Side-chain changes in a minibinder against a DksA/TraR zinc finger protein

The target is a zinc finger DksA/TraR C4-type domain-containing protein from Pseudomonadota.

Target sequence: MAGQNMNHPDIDVEQITRQLHDARALLIDQSDESQESRATVMLDQQSVGRLSRMDALQGQAMAKAEEERRQVTIRRIDAALARLETGEFGECIECGEWIAVKRLEWDPTVLKCIECAD

Starting binder sequence: PSPVEERVRGMLEYMENPANPPDPSSFLWGMTRLQLLMRAYAEAGELTEEARRAIDEAYARLSVKMEEAARQ

Predicted complex (target, then binder):
């Protein structure tokens, strides 16, 4: 009844919140590791090592670009968490309609429905 | 097929479906989720070699899409 300030009614708020926090923590860990790896090559486990090795082979310029993308994603996560706290999560910022549940479940940081994202 | 392989398949089917055009940043989000999935199953000792390969391949596919989107 407090108007349109409600989170999307078909979303599991607790699950989405946990997902966002886990992703945020991983990205912060990667940002810390990226700063250290500019000075030192780090040996990794097979799954993580393959990804880190590809970054090293493509050079420091790509590592900086990846760090910038990580920071953008962290900001999008923080914005999604804020919308969950204020009861605004899941509304398309352009048309005001609810974003499809499946779209939010795969990427809870999106701001636009499929039709507006174009 | 393992639960990991099913989750990876579902993510790729969603992200690669032209009827579900993602936000350009969604590829990085998907890559982050794949890393979380890999870490969780590896720490539990439940990650099969086949599942690991499926996650690595999905990560590489999303990375290409993210780089393509970044050029726009």
């Amino acid at each position: 009844m407090a108007g349109q300030n409600m989170n999307h009614p078909d979303i599991d708020v607790e699950q989405i919140t946990r997902q966002l926090h886990d992703a945020r923590a991983l990205l912060i860990d990667q940002s810390d590791e990226s700063q250290e790896s500019r000075a030192t090559v780090m040996l990794d486990q097979q799954s993580v090592g393959r990804l880190s090795r590809m970054d090293a082979l493509q050079g420091q310029a790509m590592a900086k670009a990846e760090e910038e993308r990580r920071q953008v994603t962290i900001r999008r996560i923080d914005a999604a968490l804020a919308r969950l706290e204020t009861g605004e999560f899941g509304e398309c910022i352009e048309c005001g309609e609810w974003i499809a549940v499946k779209r939010l479940e795969w990427d809870p940081t999106v701001l636009k429905c499929i039709e507006c994202a174009d | 097929p393992s639960p990991v392989e099913e989750r990876v398949r579902g993510m790729l089917e969603y992200m690669e479906n032209p009827a579900n055009p993602p936000d350009p940043s969604s590829f990085l989000w998907g890559m982050t989720r794949l890393q979380l999935l890999m870490r969780a199953y590896a720490e539990a000792g439940e990650l099969t070699e086949e599942a690991r390969r499926a996650i690595d391949e999905a990560y590489a596919r999303l990375s290409v899409k993210m780089e393509e989107a970044a050029r726009q």

All structures and outcomes described here come from computation, and none has been measured.

The starting binder is the first template, the design against which mutants are compared. Arg33→Lys, in its second helix, leaves predicted affinity about the same. Both residues lie against target Trp106 and hydrogen-bond to its backbone, so one long, positive side chain appears to substitute for the other. The template keeps Arg33.

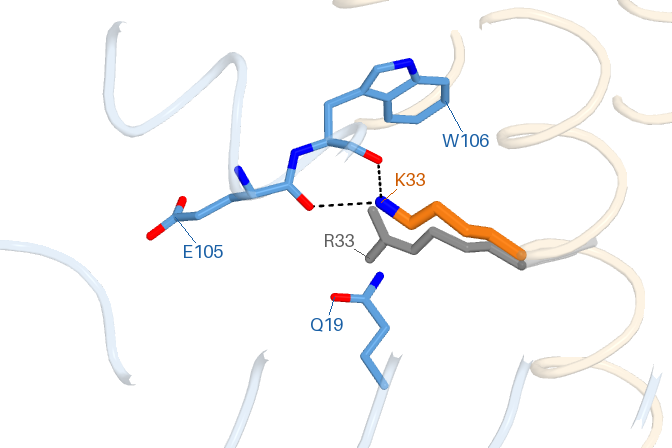
Arg33→Lys near target Gln19, Glu105 and Trp106, with the old side chain gray, the new one orange and target residues blue. Throughout, dashed lines are the polar contacts of just the one model drawn; the text goes by what most predictions agree on, which may be fewer bonds.

Trp29→Thr, in the same helix, underperforms in silico. Tryptophan sits among target Leu20, Ala23, Ile77, Asp107, Pro108 and Thr109 and hydrogen-bonds to the Trp106 backbone. Threonine is probably too small for this largely nonpolar pocket, although the mutant cannot be placed reliably enough to read its contacts.

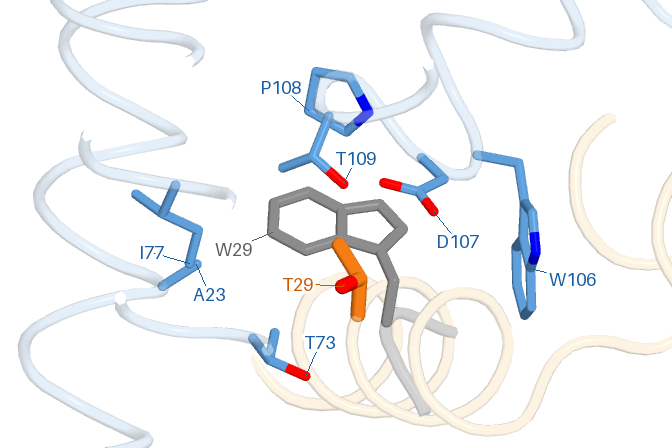
Trp29→Thr, shown with target Ala23, Ile77, Trp106 and Pro108.

With Trp29→Phe, predicted affinity is much higher. Phenylalanine gives up the backbone hydrogen bond but retains the nonpolar contacts with target Leu20, Ala23, Ile77 and Pro108. Elsewhere, binder Tyr14 gains a hydrogen bond to target Arg103, and binder Met15 meets target Trp106. The smaller ring may let the whole binder settle more comfortably. This mutant becomes the template.

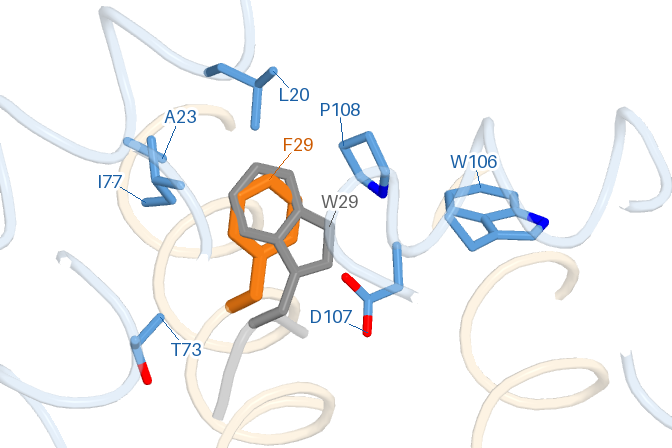
Trp29→Phe among target Leu20, Ala23, Ile77 and Pro108.

Combining Tyr14→Val in the first helix with Pro21→Tyr in the following loop makes the modelled interface deteriorate sharply. Valine still meets target Lys102 and Trp106 but loses Arg103, hydrogen bond included. The new Tyr21 only grazes target Trp106, whereas proline rested against Ala117 and Asp118. Either loss could matter, and the pairing does not separate them.

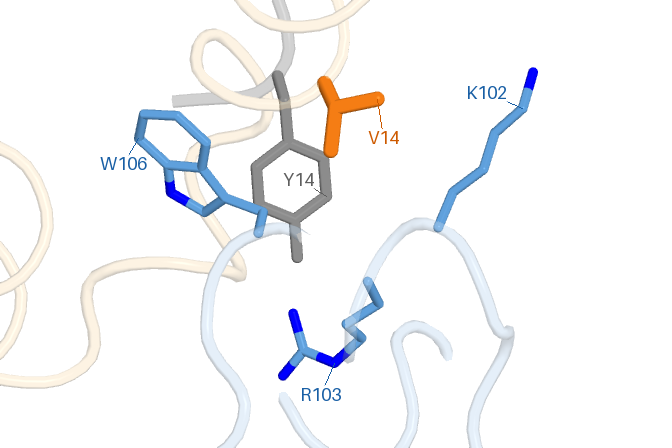
Tyr14→Val beside target Lys102, Arg103 and Trp106.

Phe29→Val is expected to hurt binding. Valine no longer reaches target Leu20, Ala23 or Ile77 and makes only marginal contact with Pro108 and nearby residues. Nonpolar character alone thus seems insufficient without the reach of a ring.

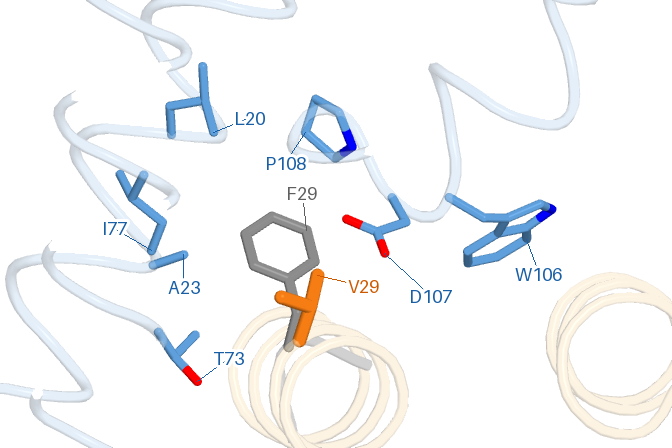
Phe29→Val with target Leu20, Ala23, Ile77 and Pro108.

Predicted affinity is lower for the mutant carrying Arg7→Lys in the first helix and Leu36→Met in the second. Position 7 stays at the fringe of target Trp106, and methionine covers target Asp22, Ala23 and Leu26 just as leucine does. These local contacts do not explain the result, though farther away binder Tyr14 loses its hydrogen bond to target Arg103.

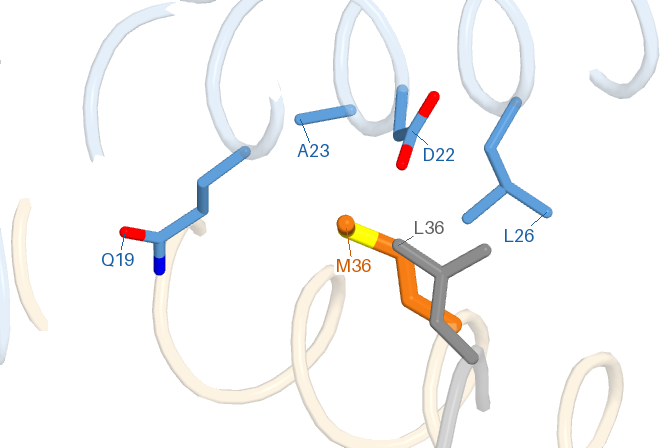
Leu36→Met alongside target Gln19, Asp22, Ala23 and Leu26.

The modelled interface also deteriorates with Leu28→Asn, in the second helix. Leucine lies against target Leu27, Arg69 and Arg70, while asparagine exchanges these contacts for a hydrogen bond to Thr73. Arginine has a hydrocarbon stem beneath its charged tip, which may be why a nonpolar side chain suits this patch.

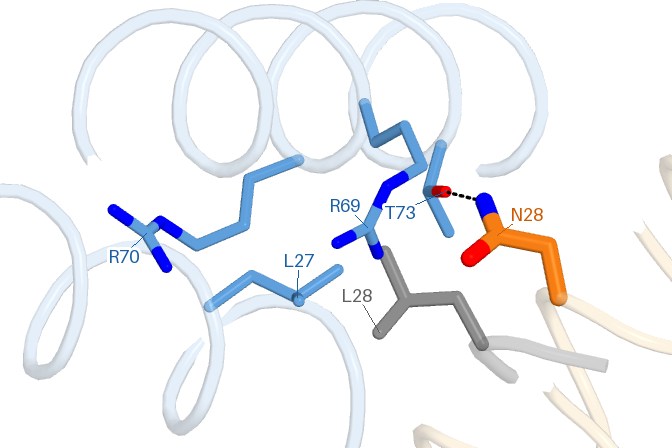
Leu28→Asn near target Leu27, Arg69, Arg70 and Thr73.

In the third helix, Ala70→Arg lowers predicted affinity. Alanine brushes target Arg69, whereas the new arginine finds no stable partner, and binder Arg33 loses its hydrogen bond to the backbone of target Trp106. Repulsion from target Arg69 is a possible cause.

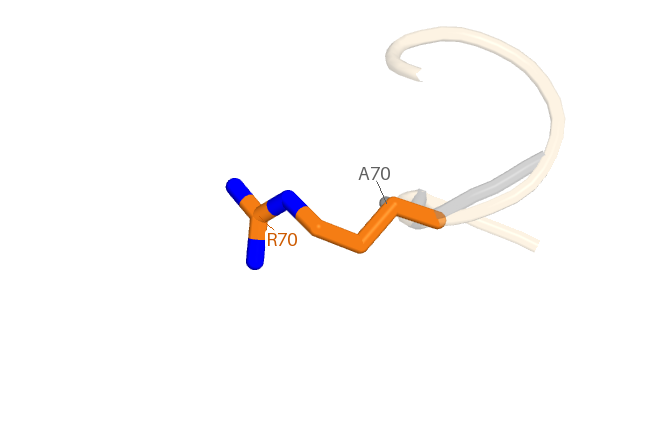
Ala70→Arg, with the old binder overlaid on the new pose and no target residue near enough to draw.

Ser25→Tyr, early in the second helix, outperforms the template in silico. Serine touches target Thr73 and Arg76 and hydrogen-bonds to the former. Tyrosine drops that bond and extends across target Arg69, Val72 and Arg76. A broad aromatic ring plausibly suits this surface of valine and arginine side chains. Tyr25 joins Phe29 in the template.

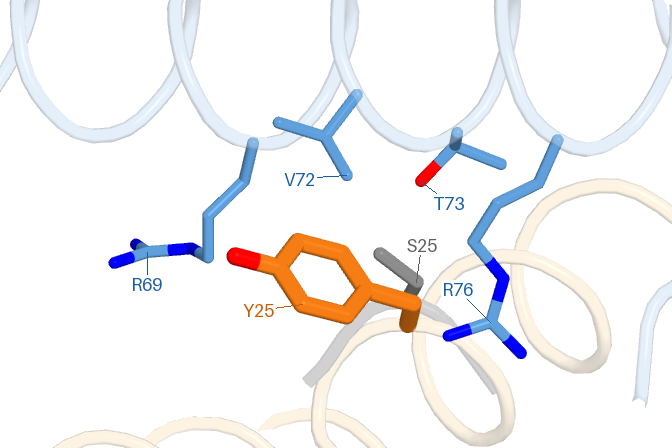
Ser25→Tyr beside target Arg69, Val72, Thr73 and Arg76.

The loop change Asn20→Asp gives much lower predicted affinity. Asparagine only skims target Ile114, while aspartate contacts it more fully and forms a salt bridge with target Arg103. However, binder Met15 parts from target Trp106, and binder Pro21 from target Ala117. The new pairing may pull the loop out of position, but the contacts do not clearly account for so large a drop.

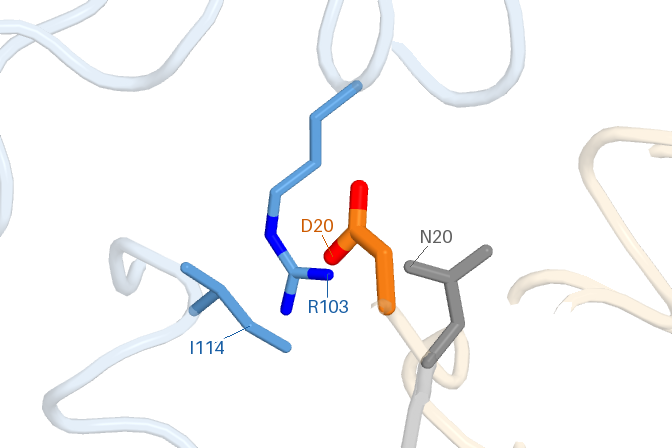
Asn20→Asp with target Arg103 and Ile114.

Met66→Glu, in the third helix, underperforms in silico. Both side chains rest against target Arg69, and glutamate adds a salt bridge to it. That bridge may not repay the cost of stripping water from the carboxylate.

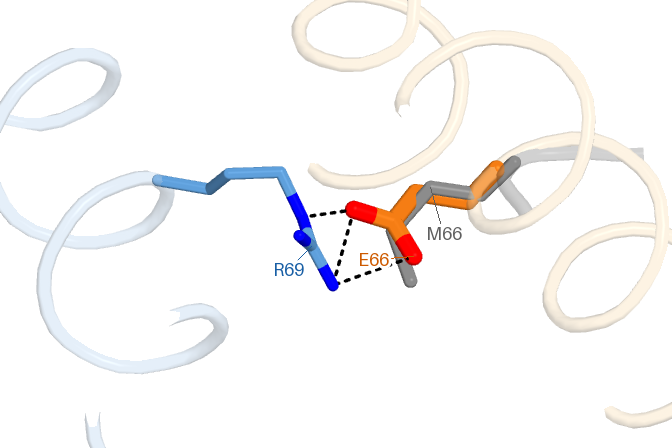
Met66→Glu next to target Arg69.

Together, Gly10→Ser in the first helix and Tyr25→Asn are expected to hurt. Position 10 makes only glancing contact with target Trp106 in either form. Asn25 keeps target Arg76 but loses Arg69 and Val72, making it the likelier cause, although this mutant alone cannot show that.

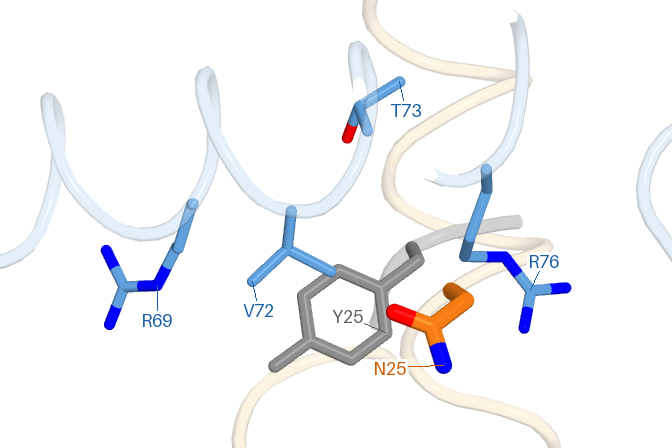
Tyr25→Asn in the double mutant, with target Arg69, Val72, Thr73 and Arg76.

On its own, Tyr25→Asn also lowers predicted affinity, so the change at position 10 is not needed for a decline. Here asparagine touches target Val72 and Arg76 and hydrogen-bonds to Thr73, but falls short of Arg69. As with serine, that bond seems to be worth less than the coverage of a ring.

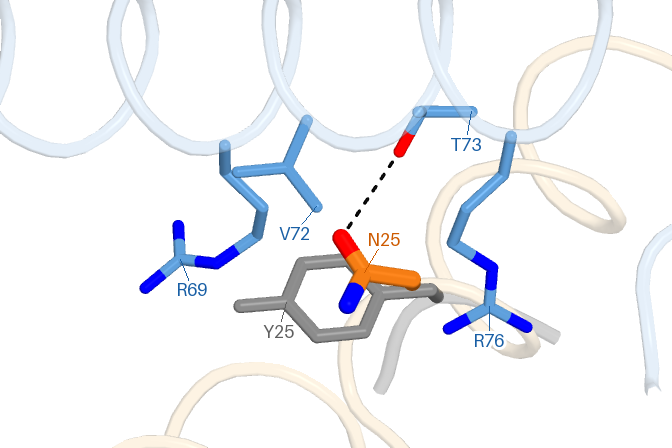
Tyr25→Asn alone, with target Arg69, Val72, Thr73 and Arg76.

When Phe29→Trp restores the starting residue, the modelled interface deteriorates markedly. Tryptophan retains all of phenylalanine's partners and adds target Asp107 and a hydrogen bond to the Trp106 backbone. Meanwhile, binder Pro21 loses target Ala117, and binder Thr32 loses target Leu26. The bulkier ring may gain its local contacts at the expense of the overall fit.

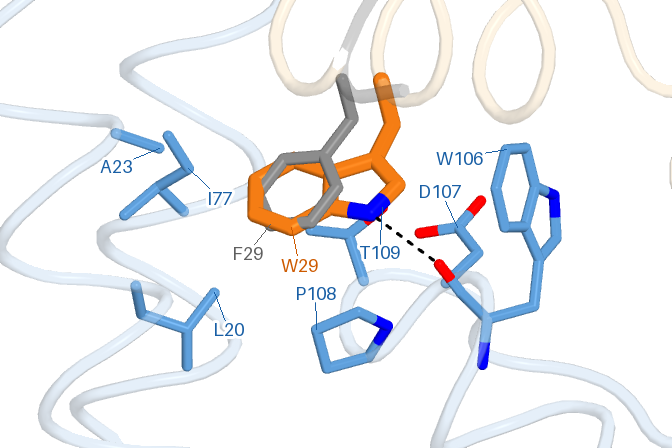
Phe29→Trp among target Leu20, Ala23, Ile77, Trp106 and Asp107.

Pairing Met15→Tyr in the first helix with Thr32→Ala in the second makes little difference in silico. Tyrosine replaces methionine's packing against target Trp106 with a hydrogen bond to its backbone. Alanine keeps target Leu27 but loses Ala23 and Leu26. The changes may each be neutral or may cancel, and neither is carried forward.

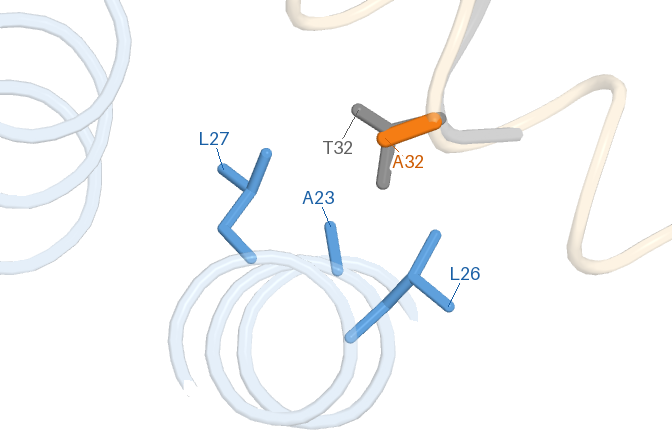
Thr32→Ala near target Ala23, Leu26 and Leu27.

With Pro21→Lys and Arg33→Gln, the modelled interface improves. Lysine keeps proline's contacts with target Ile114 and Ala117, hydrogen-bonds to their backbones and reaches Asp118, whose negative charge should suit it. Glutamine gives up arginine's bonds to the backbone of target Glu105 and Trp106 and forms one with Gln19. The backbone of binder Asn20 also gains a hydrogen bond to target Arg103. Neither change can be credited alone, and both enter the template.

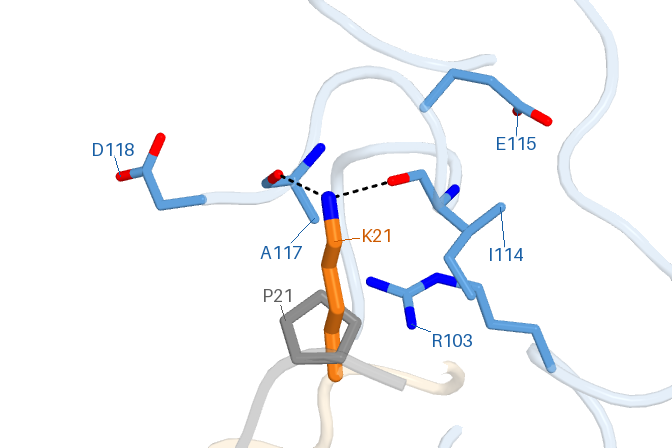
Pro21→Lys beside target Arg103, Ile114, Ala117 and Asp118.

Ser26→Arg, in the second helix, is expected to hurt. Serine sits against target Asp107 and hydrogen-bonds to it, whereas arginine hardly engages either Asp107 or target Arg76. Despite a charge complementary to the aspartate, it may be too long for this spot or be repelled by Arg76. The template retains Ser26.

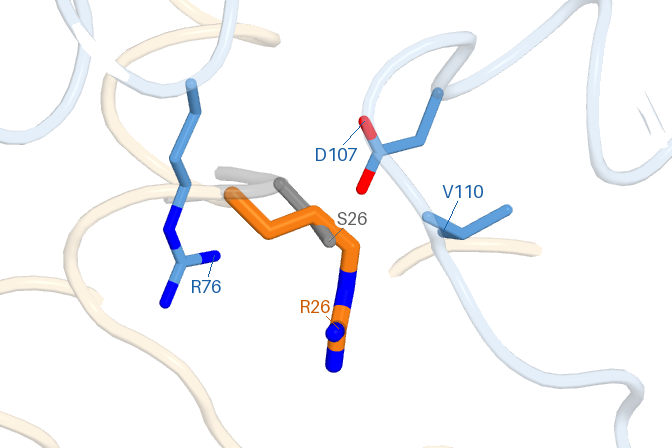
Ser26→Arg with target Arg76, Asp107 and Val110.

The best design overall carries Pro21→Lys, Ser25→Tyr, Trp29→Phe and Arg33→Gln. It far outperforms the starting binder in silico, and its interface is predicted with confidence.

Final binder sequence: PSPVEERVRGMLEYMENPANKPDPYSFLFGMTQLQLLMRAYAEAGELTEEARRAIDEAYARLSVKMEEAARQ

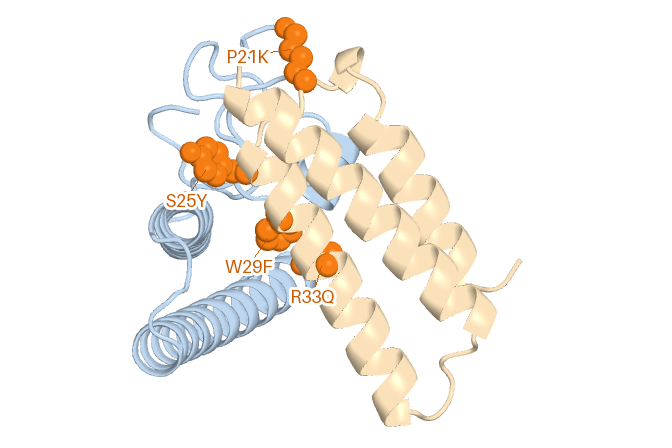
The final complex, with the target pale blue, the binder pale orange and side chains that differ from the start as orange spheres.

Against this target, the predictions favor an interface centered on the binder's second helix. Phe29 occupies the pocket formed by target Leu20, Ala23, Ile77 and Pro108, and an aromatic Tyr25 spans target Arg69, Val72 and Arg76. Nonpolar Leu28 and third-helix Met66 lie against target Arg69, while a small Ser26 hydrogen-bonds to target Asp107. In the first helix, binder Met11, Tyr14 and Met15 gather around target Trp106. Binder Lys21 and Gln33, tested only as a pair, are favored together and offer hydrogen bonds to the target's C-terminal backbone and Gln19, respectively.

The predictions disfavor both tryptophan and small side chains at binder position 29, short polar residues at 25 and 28, acidic residues at 20 and 66, and arginine at 26 and 70. Across these models, an added hydrogen bond or salt bridge is a less dependable guide than a side chain whose size and shape match its site.